# Designing a minibinder for a strand of a DUF2158 protein

The surface this binder covers centres on an exposed β-strand, flanked by a short helix and by loops bearing acidic and aromatic side chains. It belongs to a DUF2158 domain-containing protein from Coriobacteriia.

Target sequence: MTARHSNFFSVGDVVAFETNHHELTGTVEIIDYRGHERACFKGCEWSYDIFVEASPDFDDEPCLYKHIPECDVRPE

The starting minibinder, 71 residues long: ELPVYAPITREEAEALAREFSEADPGYTEPEVLDVRARVRDNVLYGVLILRVRNARGRPEVVIYPFVRRLQ

In silico complex, binder last:
Amino acid sequence: MTARHSNFFSVGDVVAFETNHHELTGTVEIIDYRGHERACFKGCEWSYDIFVEASPDFDDEPCLYKHIPECDVRPE
Amino acid sequence: ELPVYAPITREEAEALAREFSEADPGYTEPEVLDVRARVRDNVLYGVLILRVRNARGRPEVVIYPFVRRLQ
Repeated sequence: MTARHSNFFSVGDVVAFETNHHELTGTVEIIDYRGHERACFKGCEWSYDIFVEASPDFDDEPCLYKHIPECDVRPE
Repeated sequence: ELPVYAPITREEAEALAREFSEADPGYTEPEVLDVRARVRDNVLYGVLILRVRNARGRPEVVIYPFVRRLQ
């Protein structure tokens, strides 16, 4: 087993996360293992692609936020 | 050239963003929103935070990792 622990969130979970100076809410769509690059992901072994319905980074358009480290994701 | 102990320059960040576009040819004109990088054991590593559109024209924000050994 390459991961040291299981990912905490599942596809379909509604979560809160912080990125690019925003705290956002969205739905988990994809889960990726990041163990080989954890140094770039704050030591996290897992990342999430999270769909946000109205993104402040895209004039409130729907936007997929990719590769959010698990440590930056919290339950809604 | 990058400073030995500082985050990458805007020029280097833009070069890494072009590498991203070359690796994922459906993405268009990436815009760098932020850079978070540090040096440890003579290695520069971190992420770019990129604003892009995918091959279907839909918005994405991508955290793109990078690693560079300093010499």

Every structure here, and every gain, loss or tie in binding, is estimated by computer and has not been measured. Each mutant is made from the best design so far, the incumbent, and compared with it. Mutations are always in the binder, and target residues are labelled as such.

## The two ends of the paired strands

The binder's third strand pairs with the target's strand through backbone hydrogen bonds, with the second and first strands alongside.

What happens with tyrosine in place of Leu33, histidine in place of Pro65 and tyrosine in place of Phe66? Leu33, in the first strand, rests against target Asn20 and Asp57. In the third, Pro65 meets target Cys40 and Phe41, and Phe66 grazes that cysteine.

Result: Computed binding goes down. Tyr33 hydrogen-bonds to target Asp57 and reaches target His21. His65 makes a backbone hydrogen bond with target Cys40, but now lies against target Lys42 and Pro69. Losing proline's nonpolar fit may outweigh the new bonds.

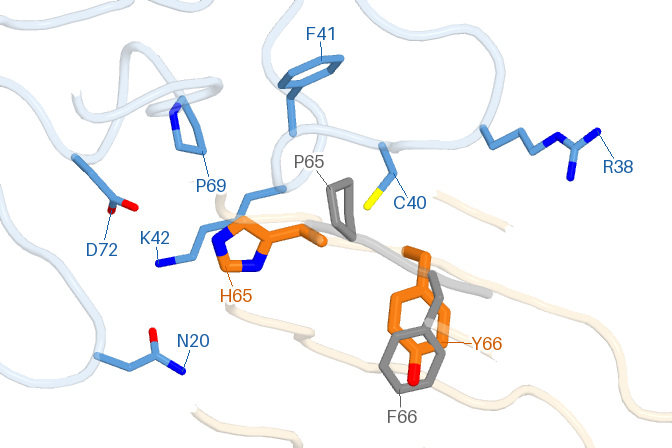
His65 and Tyr66 near target Cys40, Phe41, Lys42 and Pro69, with the old binder laid onto the new pose; old side chains are gray, new ones orange and target residues blue. These views use one predicted model apiece and draw its polar contacts as dashes; only those that persist from model to model count as bonds in the text.

How about glycine in place of Tyr45, valine in place of Pro59 and isoleucine in place of Phe66? Tyr45, in the second strand, covers target Ala39, while Phe66 brushes target Cys40. Pro59 nestles among target Phe58, Glu61 and Cys63 and bonds to the backbone of target Leu64.

Result: These are expected to hurt badly. No reliable bound arrangement emerges, so there are no contacts to read. Glycine may both remove packing and loosen the sheet.

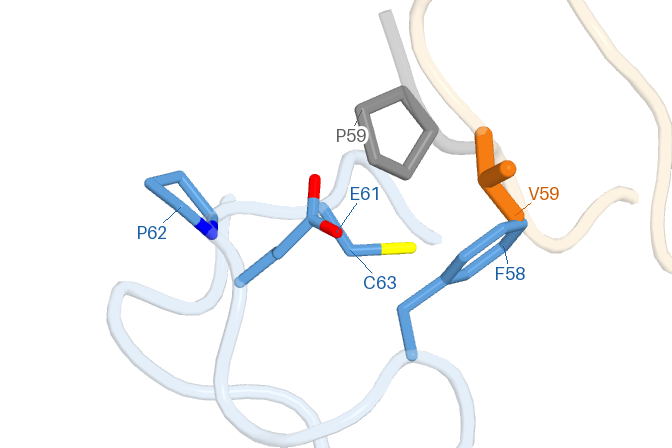
Valine in place of Pro59 near target Phe58, Glu61 and Cys63, with the mutant laid onto the earlier design's pose.

## The binder's loops and the rim

Does isoleucine in place of Pro30 matter? This loop proline has no lasting contact with the target.

Result: It is expected to enhance affinity, and Ile30 is carried forward. It makes no lasting contact either, so the interface offers no explanation. An effect on the loop leading into the first strand is one possibility.

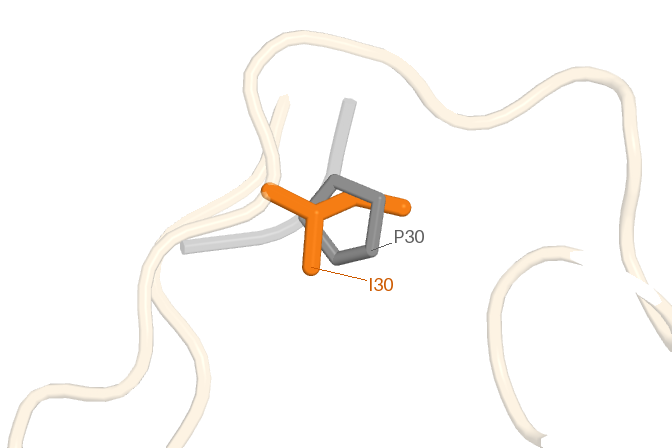
Isoleucine in place of Pro30, with no target residue near enough to draw.

What of valine in place of Pro3, asparagine in place of Val4 and histidine in place of Arg38? The first two sit in the N-terminal loop, the third in the first strand, and none steadily touches the target.

Result: Computed binding goes up, and this mutant becomes the incumbent. His38 skims target Ala39, and Tyr45 now also reaches target Cys40. A closer fit against the helix may be responsible, though no single mutation can take the credit.

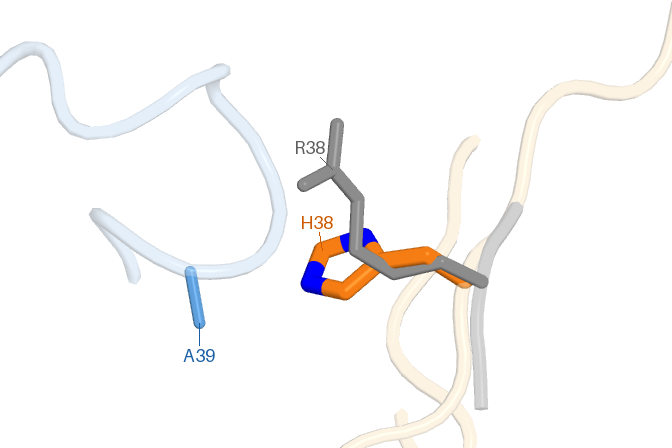
Histidine in place of Arg38, beside target Ala39.

## The target's helix and the central strand

How does the binder fare with isoleucine in place of Leu33, leucine in place of His38 and threonine in place of Ile63? Leu33 meets target Asn20 and Asp57, and His38 skims target Ala39. Ile63, in the third strand, fits against target Phe41, His67 and Ile68.

Result: The set is expected to reduce affinity. Thr63 loses target Phe41 and Ile68, and Ile33 loses target Asp57. Leu38 and Val47 reach target Phe41, but Tyr45 leaves the helix and Val47 leaves target Cys40. A smaller, polar residue probably fills the space at position 63 poorly.

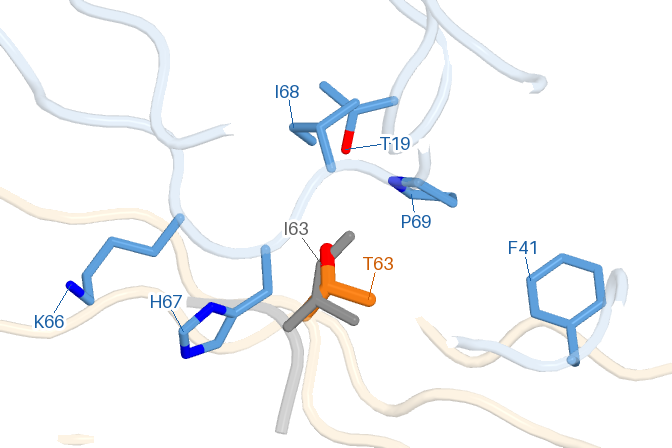
Threonine in place of Ile63, near target Phe41, His67 and Ile68.

What follows from tyrosine in place of Arg53, serine in place of Ile63 and aspartate in place of Phe66? Arg53, in the second strand, lies against target Phe58 and forms a salt bridge with target Glu61. Ile63 fills the patch at target Phe41, and Phe66 grazes target Cys40.

Result: Computed binding drops steeply. Ser63 keeps the backbone hydrogen bonds but none of the packing, and Tyr53 keeps target Phe58 without the salt bridge. Asp66 meets target Cys40, while Tyr45 and Val47 come off the helix. Strand pairing alone seems insufficient.

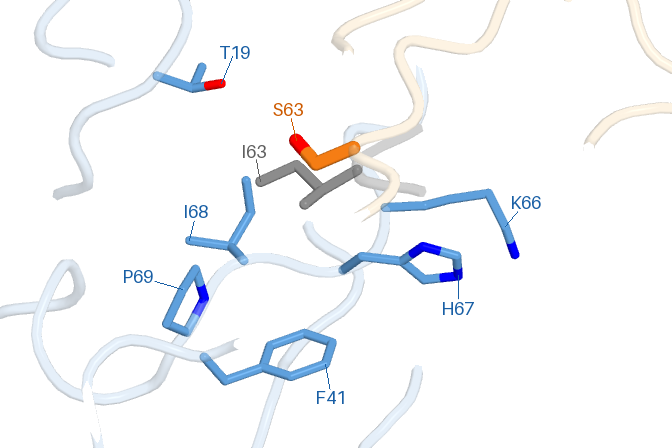
Serine in place of Ile63, near target Phe41, Lys66, His67 and Ile68.

And alanine in place of Arg40, asparagine in place of Tyr45 and serine in place of Arg53? Arg40 just reaches target Ala39, Tyr45 covers target Ala39 and Cys40, and Arg53 holds target Phe58 and Glu61.

Result: A large loss of affinity is predicted. Ala40 has no steady contact, Asn45 retains only target Ala39, and Ser53 merely brushes target Phe58. Pro59 loses packing too. Shortening side chains at both ends of the site probably costs more than Arg58 recovers by reaching target Glu29 and Phe51.

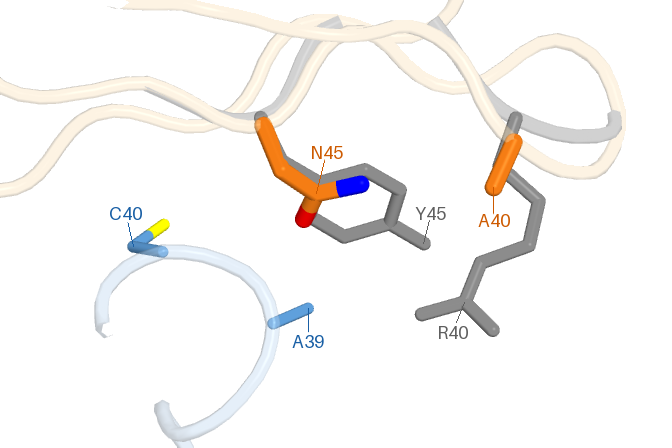
Asparagine in place of Tyr45 and alanine in place of Arg40, by target Ala39 and Cys40.

## The acidic loop and the flanks of the strand

What comes of isoleucine in place of both Arg51 and Arg53, with tyrosine in place of Glu60? Both arginines lean on target Phe58; Arg51 hydrogen-bonds to the backbone of target Asp57, and Arg53 pairs with target Glu61. Glu60 makes only glancing contacts, including target Leu64 and Lys66.

Result: Computed binding goes down sharply. The isoleucines still touch target Phe58, and Tyr60 lies along target Leu64 and Lys66. However, the arginines' polar links vanish, as does Pro59's backbone bond. Arginine probably suits this loop because it offers both a nonpolar stem and a charged tip.

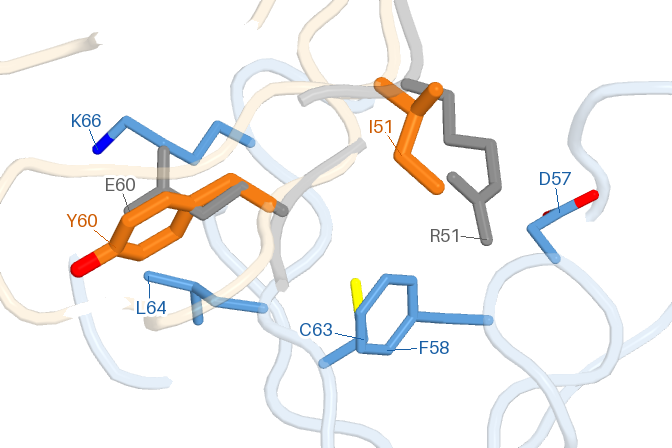
Tyrosine in place of Glu60 and isoleucine in place of Arg51, near target Asp57, Phe58, Leu64 and Lys66.

What does methionine in place of Pro65 do by itself? The proline sits against target Cys40 and Phe41.

Result: It is expected to hurt. Methionine touches the same residues, so the contacts do not say why. Proline's compact, rigid ring may matter, which would also fit the histidine mutant.

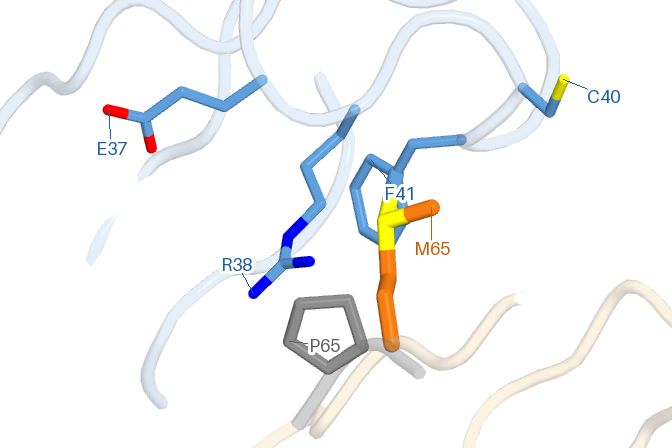
Methionine in place of Pro65, beside target Cys40 and Phe41.

Which way does binding move with phenylalanine in place of Leu33, tyrosine in place of Arg36 and serine in place of Arg51? Leu33 contacts target Asn20 and Asp57, Arg36 lies near the like charge of target Lys42, and Arg51 holds target Asp57 and Phe58.

Result: Computed binding goes down, even with the like-charge pairing gone. Phe33 keeps leucine's partners and Tyr36 grazes target His21. Ser51 loses the hydrogen bond and hardly reaches target Phe58, while Pro59 loses its backbone bond. A looser hold on the acidic loop is a plausible cause.

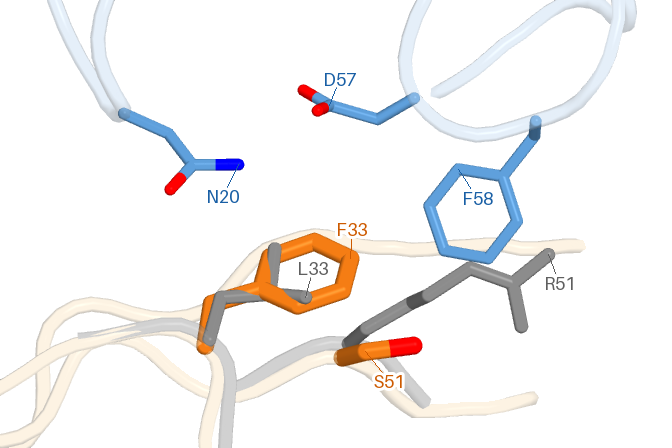
Phenylalanine in place of Leu33 and serine in place of Arg51, near target Asn20, Asp57 and Phe58.

What about a charge reversal, arginine in place of Glu60? The glutamate lightly touches target Phe58, Cys63, Leu64 and Lys66.

Result: This is expected to reduce affinity. Arg60 forms a salt bridge with target Glu29 and rests on target Leu64, but the binder docks differently. The new ion pair may come at the expense of the overall fit.

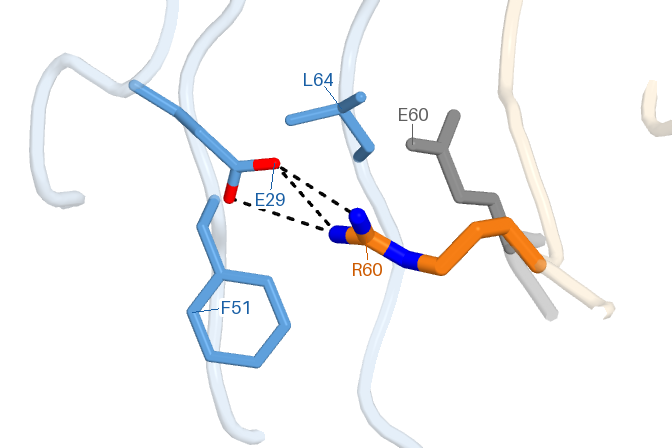
Arginine in place of Glu60 near target Glu29, Phe51 and Leu64, with the old binder laid onto the new pose.

## Across the binder's sheet

What if two starting residues return, proline in place of Ile30 and arginine in place of His38, along with glutamate in place of Arg40? Ile30 has no steady target contact, and the other two skim target Ala39.

Result: Predicted binding falls, although Arg38 hydrogen-bonds to the backbone of target Ala39. Pro30 and Glu40 make no lasting contact. The loss agrees with the earlier benefit of Ile30 alone, but the other mutations may contribute.

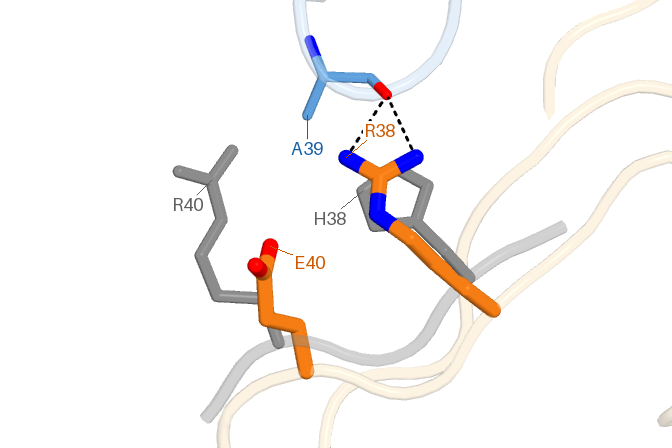
Arginine in place of His38 and glutamate in place of Arg40, by target Ala39.

How do lysine in place of Leu33, isoleucine in place of Val47 and isoleucine in place of Pro59 fare together? Leu33 touches target Asn20 and Asp57, Val47 touches target Cys40, and Pro59 sits among target Phe58, Glu61 and Cys63.

Result: They are expected to hurt greatly. The binder shifts, leaving Lys33 and Ile59 without steady partners and moving Ile47 to target Asn20 and Asp57. Arg51 and Arg53 lose their polar links. Both mutants lacking Pro59 fare very poorly, suggesting that it helps seat the strand, though neither isolates it.

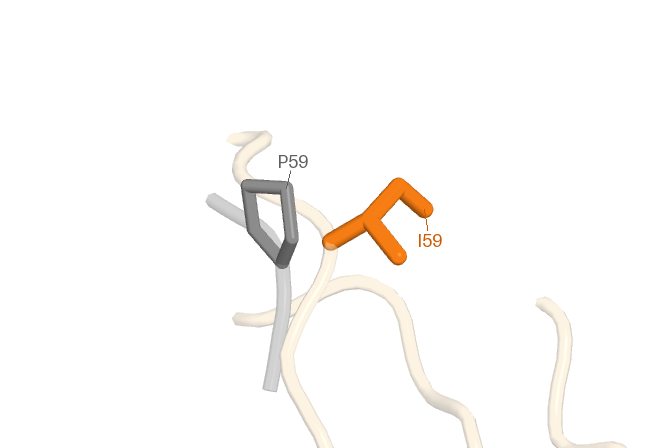
Isoleucine in place of Pro59, with the old binder laid onto the new pose and no target residue near enough to draw.

What is the effect of asparagine in place of Asp24, phenylalanine in place of His38 and valine in place of Ile63? Asp24 is a loop residue without steady target contact, His38 skims target Ala39, and Ile63 meets target Phe41, His67 and Ile68.

Result: Computed binding is about level, and the incumbent stays. Phe38 rests on target Ala39. Val63 gives up target Ile68 but keeps target Phe41 and His67. Valine resembles threonine in shape, so nonpolar character may be what counts, although the accompanying mutations differ.

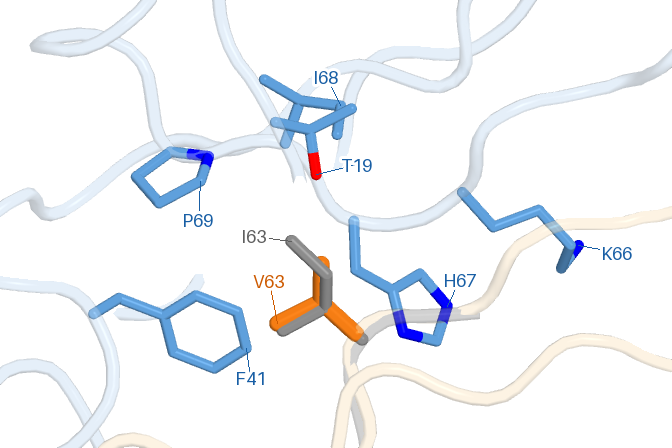
Valine in place of Ile63, near target Phe41, His67 and Ile68.

What does phenylalanine in place of Leu33 do alone? The leucine lies against target Asn20 and Asp57.

Result: Little change in affinity is expected, and Leu33 remains. The ring keeps both partners, although Val61 loses touch with target Asp57. The earlier loss with Phe33 therefore more likely came from Ser51, Tyr36 or the combination.

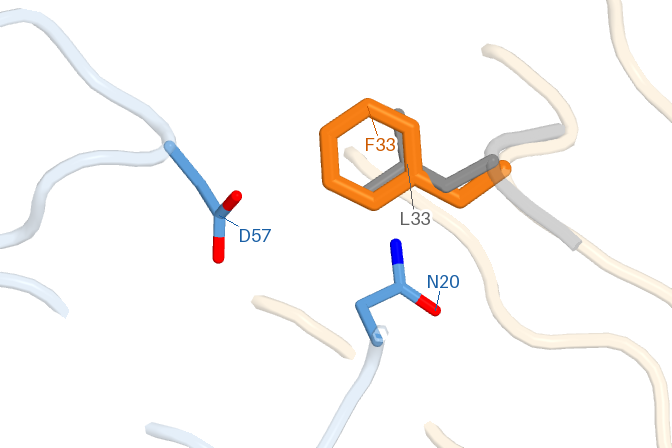
Phenylalanine in place of Leu33, beside target Asn20 and Asp57.

What happens with alanine in place of Val47, methionine in place of Arg53 and arginine in place of Pro65? Val47 and Pro65 share target Cys40, Pro65 also meets target Phe41, and Arg53 holds target Phe58 and Glu61.

Result: Computed binding plunges, and no dependable complex is predicted. Plausibly, the mutant thins the helix contact, puts a charge on a nonpolar patch and forfeits a salt bridge all at once.

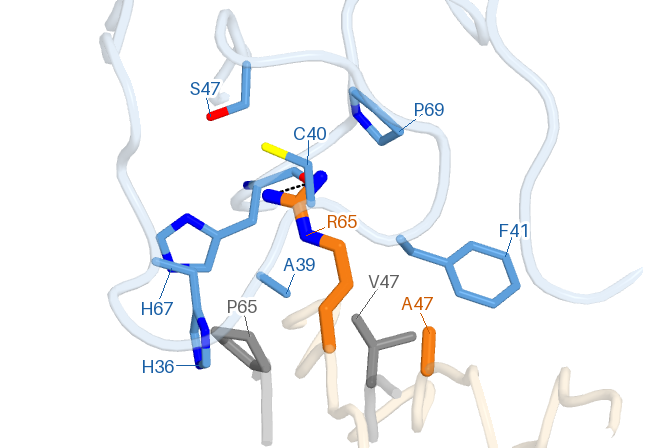
Arginine in place of Pro65 and alanine in place of Val47, near target Ala39, Cys40 and Phe41.

How about phenylalanine in place of Tyr45, aspartate in place of Glu60 and lysine in place of Val67? Tyr45 covers target Ala39 and Cys40, Glu60 brushes the target's strand, and Val67 grazes target Cys40.

Result: These are expected to reduce affinity greatly. Phe45 keeps tyrosine's contacts, Asp60 meets target Lys66, and Lys67 has no steady partner. Arg53 slips off target Phe58, and Val61 off target Asp57. Such modest changes do not readily explain so large a loss.

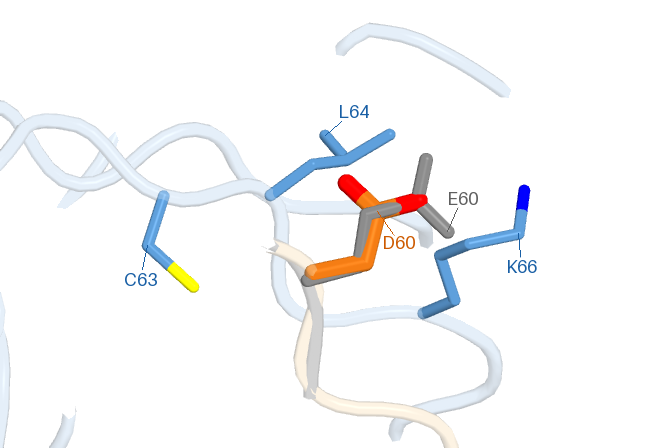
Aspartate in place of Glu60, near target Cys63, Leu64 and Lys66.

## The whole interface

The best design carries Val3, Asn4, Ile30 and His38, and its computed binding is far better than the starting design's.

Its sequence: ELVNYAPITREEAEALAREFSEADPGYTEIEVLDVRAHVRDNVLYGVLILRVRNARGRPEVVIYPFVRRLQ

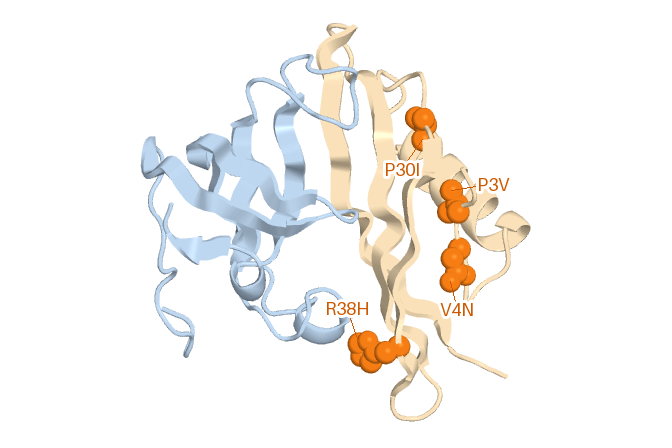
The final complex, with the target pale blue, the binder pale orange and side chains that differ from the start as orange spheres.

The predictions favor a binder strand that pairs through Pro59, Val61 and Ile63 with the backbone of target Leu64, Lys66 and His67. Position 63 appears to need a nonpolar side chain, isoleucine or perhaps valine, against target Phe41. On one flank, Tyr45, Val47 and a compact Pro65 cover target Ala39 and Cys40. On the other, Arg51 and Arg53 rest on target Phe58 while making polar links to the acidic loop. Leucine or phenylalanine serves at position 33, beside target Asn20, which Ile49 also contacts.

The predicted gains come from mutations outside this core, which they leave intact. Methionine at 65 and arginine at 60 are each disfavored alone. With less certainty, since these mutations came in groups, the predictions also argue against small polar residues at 63, shrinking Tyr45, and replacing Pro59, Arg51 or Arg53.